Designing a minibinder against a DUF1902 protein

The target is a DUF1902 domain-containing protein from Saccharomonospora. Its binding site spans loops, strands and helices, and mixes aromatic side chains with acidic ones.

Target sequence: MTQQIELMLRFDWGAGPFWVSVDQSISDDYSVEDITEVIAVSEVLLAEIAAWNQRYQQTFDHADPASSGIADPEKQKQWVDEGLQLARRLKYEVGPAVQVTYVPLGGQESIISA

The starting design, an 81-residue minibinder: SEVDAREIDEILERITEEVVELFRSNPDLREQHVNYLVKPALERYLDPFLRRRLGRRRARTVYRNGKRRVVREVRRRLRAR

Predicted structure:
């Protein structure tokens, strides 16, 4: 029986960056270390997504959460755009059977076309 | 399986209550903290319970389900005010 897998690349503090839904279930988050349990992704792409995610995660200020994030709007936009390109590469690797969505931080989600 | 669903539900409720109380007793904490606060509690209460009873693959599956349930419920209770 063929399952429908939906893969989302979405930043959330202390979670993700992968979010997986099977047959339209509520999605669960997967780390870079865990995602290969459900979806094959190259080590090179996983390393790039991990680095991209960590660059934003490391901005979290536990003492002052309101100051967390990338303060420069242009640099934040660049980081968001990098996520989109990573999602496009992710879609290319996982193929047509896996729907890939990118949810830009502060923006609207988009389904990624191969 | 050596895991009782009722025991899991009780652990998750304990974690949920503990995290919600942290938020209520410390107004400087923000919703952004939810995952960072929930993770240590899961590691303290849920992870050891599962590792003693399940193989690695099943334990990770149950852990993810539990994490999602706790995070969602904490956010729901915080927003209910």
């Amino acid at each position: 029986m063929t399952q429908q897998i939906e893969l989302m690349l979405r930043f959330d503090w202390g979670a993700g960056p992968f979010w997986v839904s099977v047959d339209q279930s509520i999605s669960d988050d997967y780390s870079v270390e865990d995602i290969t349990e459900v979806i094959a992704v190259s080590e090179v792409l996983l390393a790039e997504i991990a680095a991209w995610n960590q660059r934003y995660q490391q901005t979290f200020d536990h003492a002052d959460p309101a100051s967390s994030g990338i303060a420069d709007p242009e640099k934040q936009k660049q980081w968001v755009d990098e996520g989109l390109q990573l999602a496009r590469r992710l879609k290319y690797e996982v193929g047509p059977a896996v729907q890939v969505t990118y949810v830009p931080l502060g923006g609207q989600e988009s389904i990624i076309s191969a | 399986s050596e895991v009782d669903a009722r025991e899991i539900d009780e652990i998750l409720e304990r974690i949920t209550e503990e995290v919600v109380e942290l938020f209520r007793s410390n107004p400087d904490l923000r919703e952004q903290h939810v995952n960072y606060l929930v993770k240590p509690a899961l590691e303290r209460y849920l992870d050891p319970f599962l590792r003693r009873r399940l193989g690695r693959r099943r334990a990770r599956t149950v852990y993810r389900n539990g994490k999602r349930r706790v995070v969602r419920e904490v956010r729901r209770r915080l927003r209910a005010r």

All structures and binding effects here are computed predictions, not laboratory measurements. Each mutant is made from, and compared with, the best design so far, called the parent.

The first mutant, R64K, changes an arginine in the binder's third helix that rests on target Tyr30 and forms salt bridges with Asp34 and Glu37. The substitution is predicted to weaken binding. The mutant has no reliable placement on the target. Lysine keeps the charge, so arginine's reach or its broad hydrogen-bonding tip probably matters.

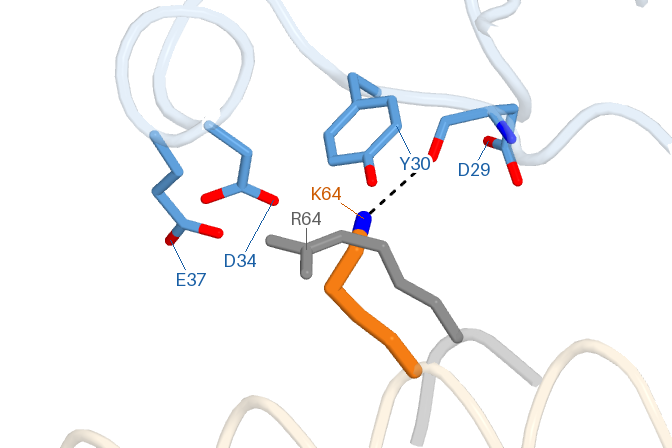
R64K, with the old side chain gray, the new one orange, and target Asp29, Tyr30, Asp34 and Glu37 blue. These views use one predicted model apiece and draw its polar contacts as dashes; a bond that most other predictions lack is treated as absent in the text.

In Y36R/R68N, the binder's second helix gives up Tyr36, which lies against target Trp13, Gly14, Phe60 and His62 and hydrogen-bonds to Gln57. Its third helix gives up Arg68, which touches target Ile26 and pairs with Asp28. Together they are predicted to be damaging. No convincing complex emerges, and either substitution could be responsible.

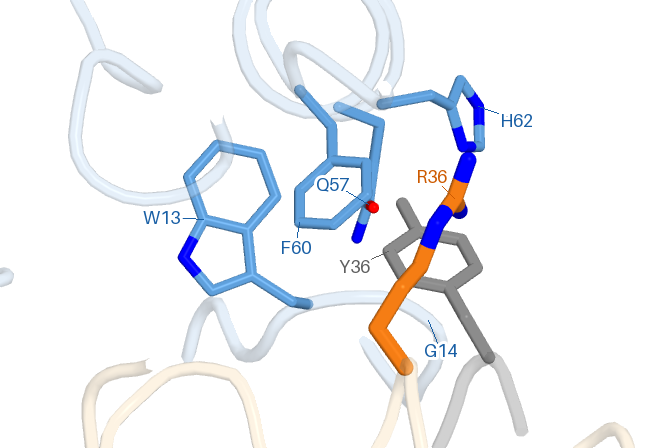
Y36R with target Trp13, Gly14, Gln57, Phe60 and His62.

R30D/N35K alters a loop arginine that grazes target Pro65 and Ala66, and a second-helix asparagine that touches target Gly14 and hydrogen-bonds to the Trp13 backbone. This mutant is predicted to weaken binding greatly. Its placement is uncertain, perhaps because of the charge reversal, the lysine near the target backbone, or both.

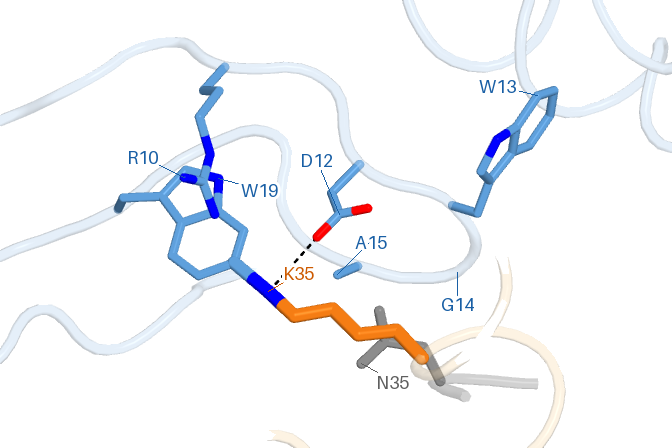
N35K with target Trp13, Gly14, Ala15 and Trp19.

R64A trims the binder arginine that meets target Tyr30, Asp34 and Glu37 to a methyl group. Binding is predicted to weaken, and no dependable arrangement is found. As with lysine, the likely cause is the missing guanidinium group, which suits both carboxylates and aromatic rings.

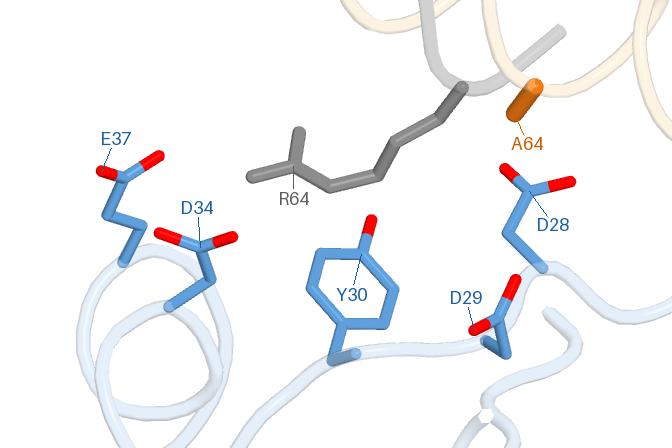
R64A with target Asp28, Asp29, Tyr30, Asp34 and Glu37.

N35Y puts a ring in place of the binder asparagine beside target Trp13 and Gly14. It is predicted to strengthen binding, and the mutant becomes the parent. Tyr35 trades the backbone hydrogen bond for packing against target Gly14, Ala15 and Trp19, plausibly burying more nonpolar surface. Elsewhere, binder Lys39 gains a salt bridge to target Asp29, and binder Arg64 reaches target Asp28 and the Asp29 backbone.

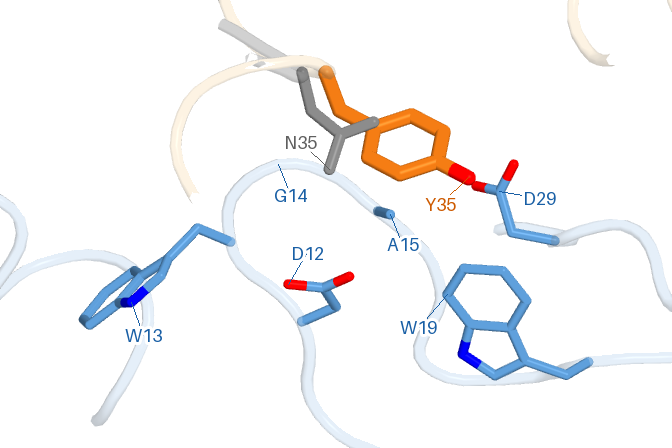
N35Y with target Trp13, Gly14, Ala15, Trp19 and Asp29.

H33V/Y36W replaces a binder loop histidine that sits on target Phe60 and Pro65, and enlarges the ring facing target Trp13, Gly14, Gln57, Phe60 and His62. The pair is predicted to be severely damaging, leaving no trustworthy complex. Valine may be too short, or tryptophan too bulky.

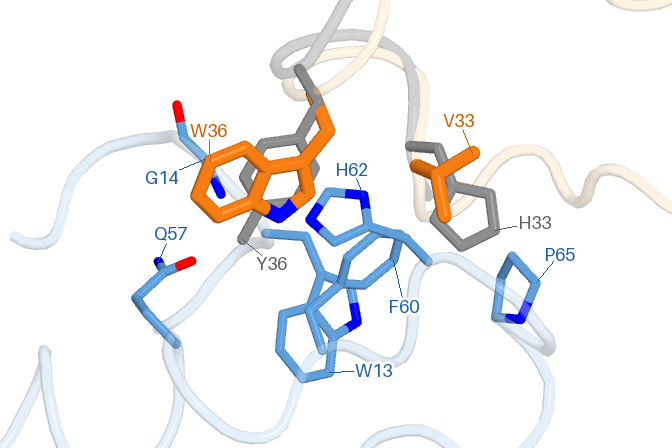
H33V/Y36W with target Trp13, Phe60, His62 and Pro65.

L42M changes a second-helix leucine that has no lasting contact with the target. It is predicted to weaken binding sharply, and the binder cannot be placed reliably. The contacts do not explain this, though the leucine might support the binder's own fold.

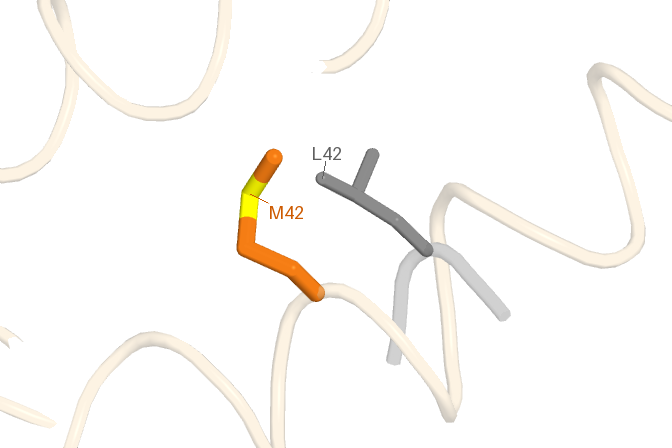
L42M, with no target residue near enough to draw.

I8V shortens a first-helix isoleucine that likewise lacks a stable target contact. The substitution is predicted to be tolerated, without benefit, so the parent stays. Valine also remains off the interface, and the missing methyl group seems dispensable.

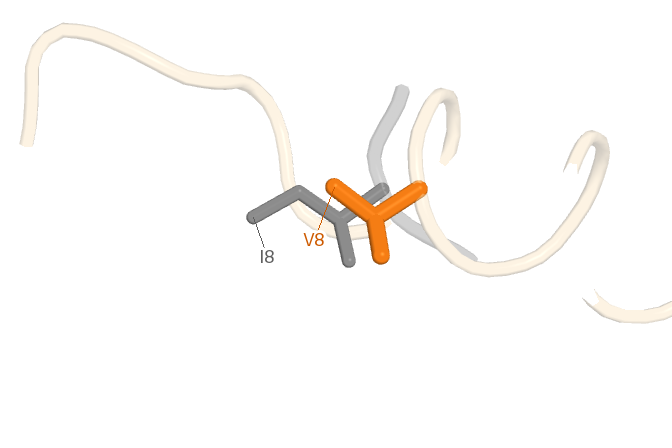
I8V, with no target residue within drawing range.

R64E/R68Q changes both binder Arg64, now engaging target Asp28, Asp29, Tyr30, Asp34 and Glu37, and binder Arg68, paired with target Asp28. The combination is predicted to be highly damaging. No clear binding mode remains. Glutamate would probably be repelled by this acidic patch, although its effect cannot be separated from that of R68Q.

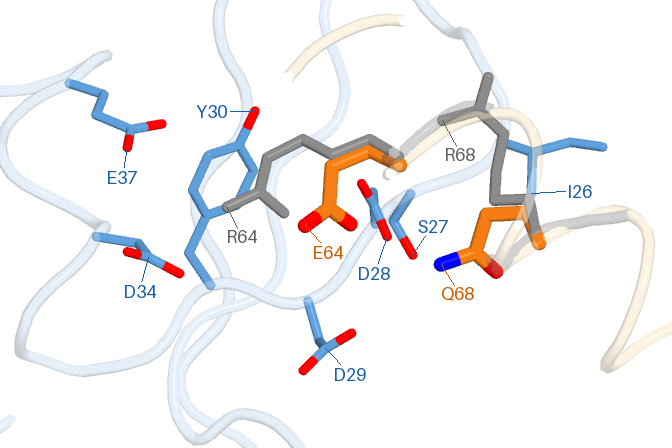
R64E/R68Q laid onto the parent's pose, with target Asp28, Asp29, Tyr30, Asp34 and Glu37.

R30E/Q32R falls in the binder loop, where Arg30 now has no persistent partner and Gln32 leans on target Trp13. Binding is predicted to weaken substantially. Glu30 only brushes target Ala66, and Arg32 skims target Asp12, Trp13, Pro65 and Ala66. Binder His33 gains packing against target Trp13, but binder Lys39 loses its bonds to target Gly14 and Asp29, suggesting that the disturbance spreads beyond the loop.

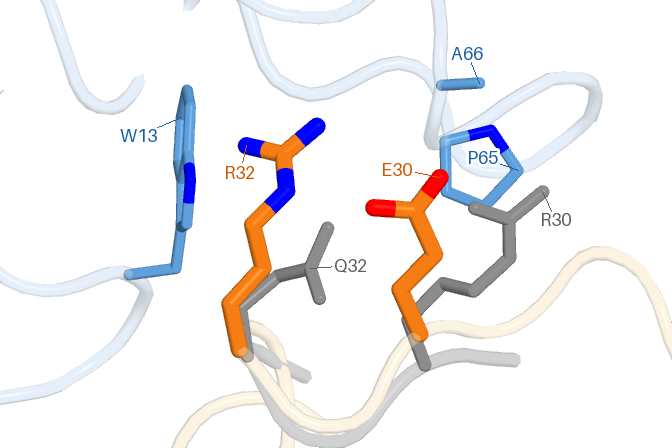
R30E/Q32R with target Trp13, Pro65 and Ala66.

D28S/Y36K replaces a binder loop aspartate that scarcely reaches target Ala63 and Pro65, along with the tyrosine contacting target Trp13, Gly14, Gln57, Phe60 and His62. The mutant is predicted to strengthen binding greatly, and both substitutions are carried forward. Ser28 hydrogen-bonds to target Asp64 and Ala66, including a link between its backbone and that of Ala66. Lys36 gives up target Gln57 and His62 but still lies against Trp13, Gly14 and Phe60, and its backbone bonds to that of Trp13. Binder Leu29 and His33 also settle onto target Pro65 and Trp13, respectively. Removing a negative charge near target Asp64 may let the loop approach, but neither substitution is tested alone.

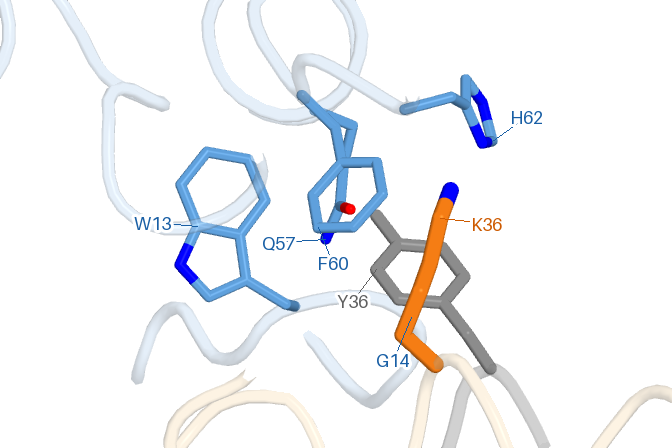
Y36K with target Trp13, Gly14, Gln57, Phe60 and His62.

L29Y enlarges the loop leucine resting on target Pro65. It is predicted to be neutral and is not kept. Tyrosine covers the same proline, so either side chain apparently supplies enough nonpolar surface.

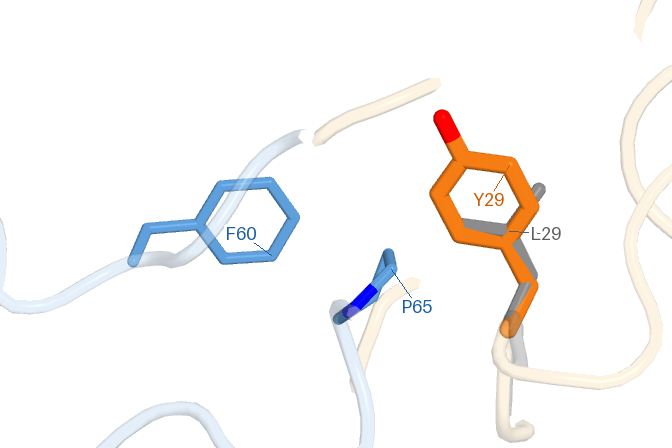
L29Y with target Phe60 and Pro65.

Y35R/K36P exchanges neighbors in the second helix, the tyrosine on target Ala15 and Trp19 and the lysine on target Trp13, Gly14 and Phe60. This is predicted to be very damaging, and no credible complex forms. Proline lacks a backbone amide hydrogen and may distort the helix, while arginine may be a poor replacement for the ring.

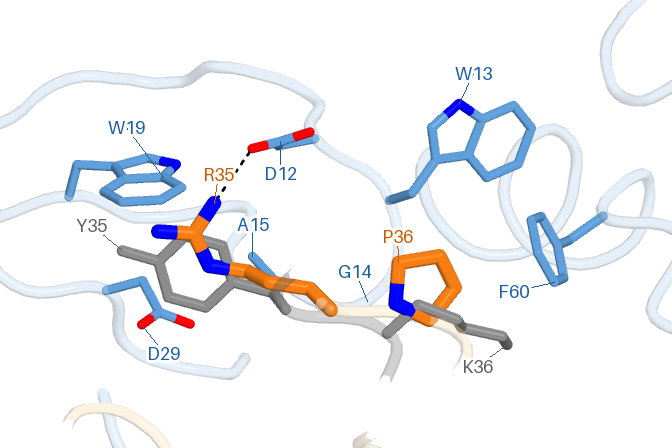
Y35R/K36P with target Trp13, Gly14, Ala15, Trp19 and Phe60.

K36R/K39R changes that same lysine and binder Lys39, a turn further along, which bonds to the target's Gly14 backbone and pairs with Asp29. The mutant is predicted to weaken binding. Arg36 retains the old contacts and adds a hydrogen bond to target His62, but Arg39 merely rests against target Gly14. Binder Arg64 and Lys67 also lose their salt bridges to target Asp28. These polar losses probably outweigh the gain, even though charge is conserved.

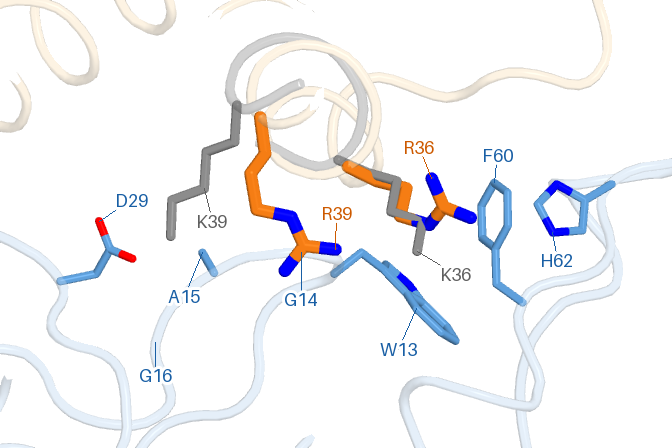
K36R/K39R with target Trp13, Gly14, Asp29, Phe60 and His62.

Q32R/P40E replaces the loop glutamine on target Trp13 and a second-helix proline with no consistent target contact. The pair is predicted to be tolerated but no better, so the parent stands. Arg32 bonds to the target's Ala66 backbone and binder Tyr35 to target Asp29, while binder Arg64 loses its salt bridges with target Asp34 and Glu37. Gains and losses may cancel. The result also suggests that Q32R alone does not explain the R30E/Q32R outcome.

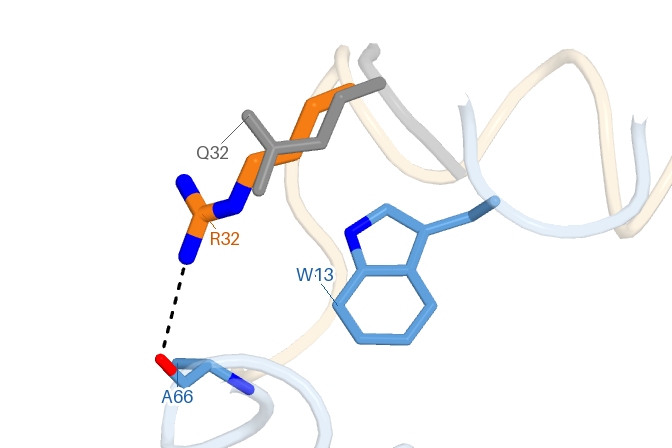
Q32R with target Trp13 and Ala66.

N65Q lengthens a third-helix asparagine that makes no sustained contact with the target. Predicted binding is essentially unchanged, and the substitution is dropped. Glutamine finds no partner either, which likely explains the indifference.

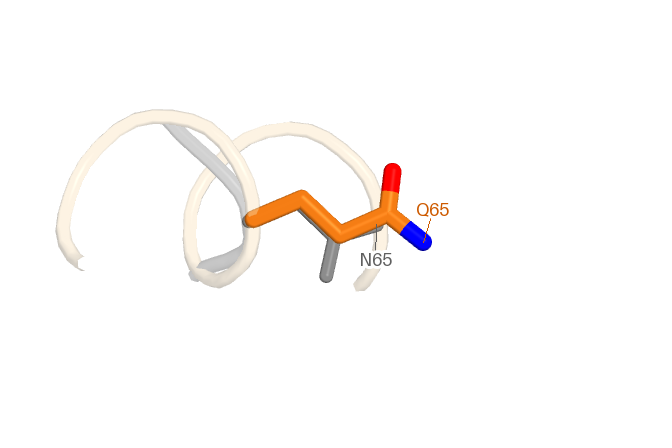
N65Q, with no target residue close enough to show.

The best design overall carries D28S/N35Y/Y36K. Its interface is modelled with confidence, and it is predicted to bind far better than the starting design.

Final sequence: SEVDAREIDEILERITEEVVELFRSNPSLREQHVYKLVKPALERYLDPFLRRRLGRRRARTVYRNGKRRVVREVRRRLRAR

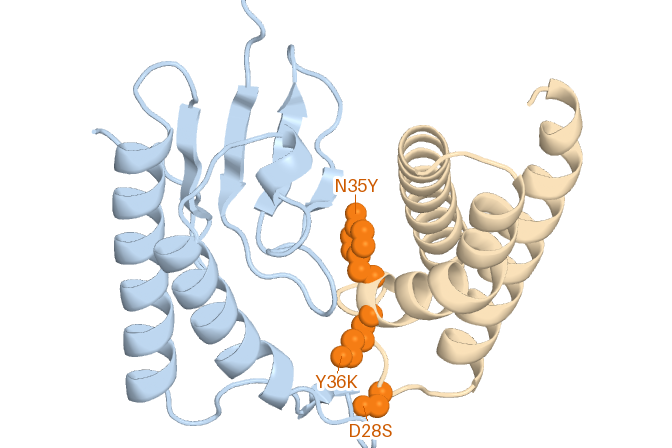
The final complex, with the target pale blue, the binder pale orange and the D28S/N35Y/Y36K side chains as orange spheres.

The predictions favor a binder that meets the target's acidic patch of Asp28, Asp29, Asp34 and Glu37 with positive side chains, here Lys39, Arg60, Arg64 and Lys67. The clearest preference is for arginine at binder position 64, where even lysine falls short. Around target Trp13 to Trp19, they favor tyrosine at binder position 35 and a residue at 36 that packs closely and bonds to the backbone. Lysine serves there when paired with a small, neutral hydrogen-bonding serine at binder position 28, facing target Asp64 and Ala66. Binder His33 and either leucine or tyrosine at 29 cover target Pro65.

The predictions argue against removing or reversing the charge facing the acidic patch, and against methionine at binder position 42, despite the leucine's lack of steady target contacts. With less certainty, because these come only in pairs, they also disfavor acidic residues at binder position 30, valine at 33, positive residues at 35, tryptophan, proline or arginine at 36, and arginine at 39.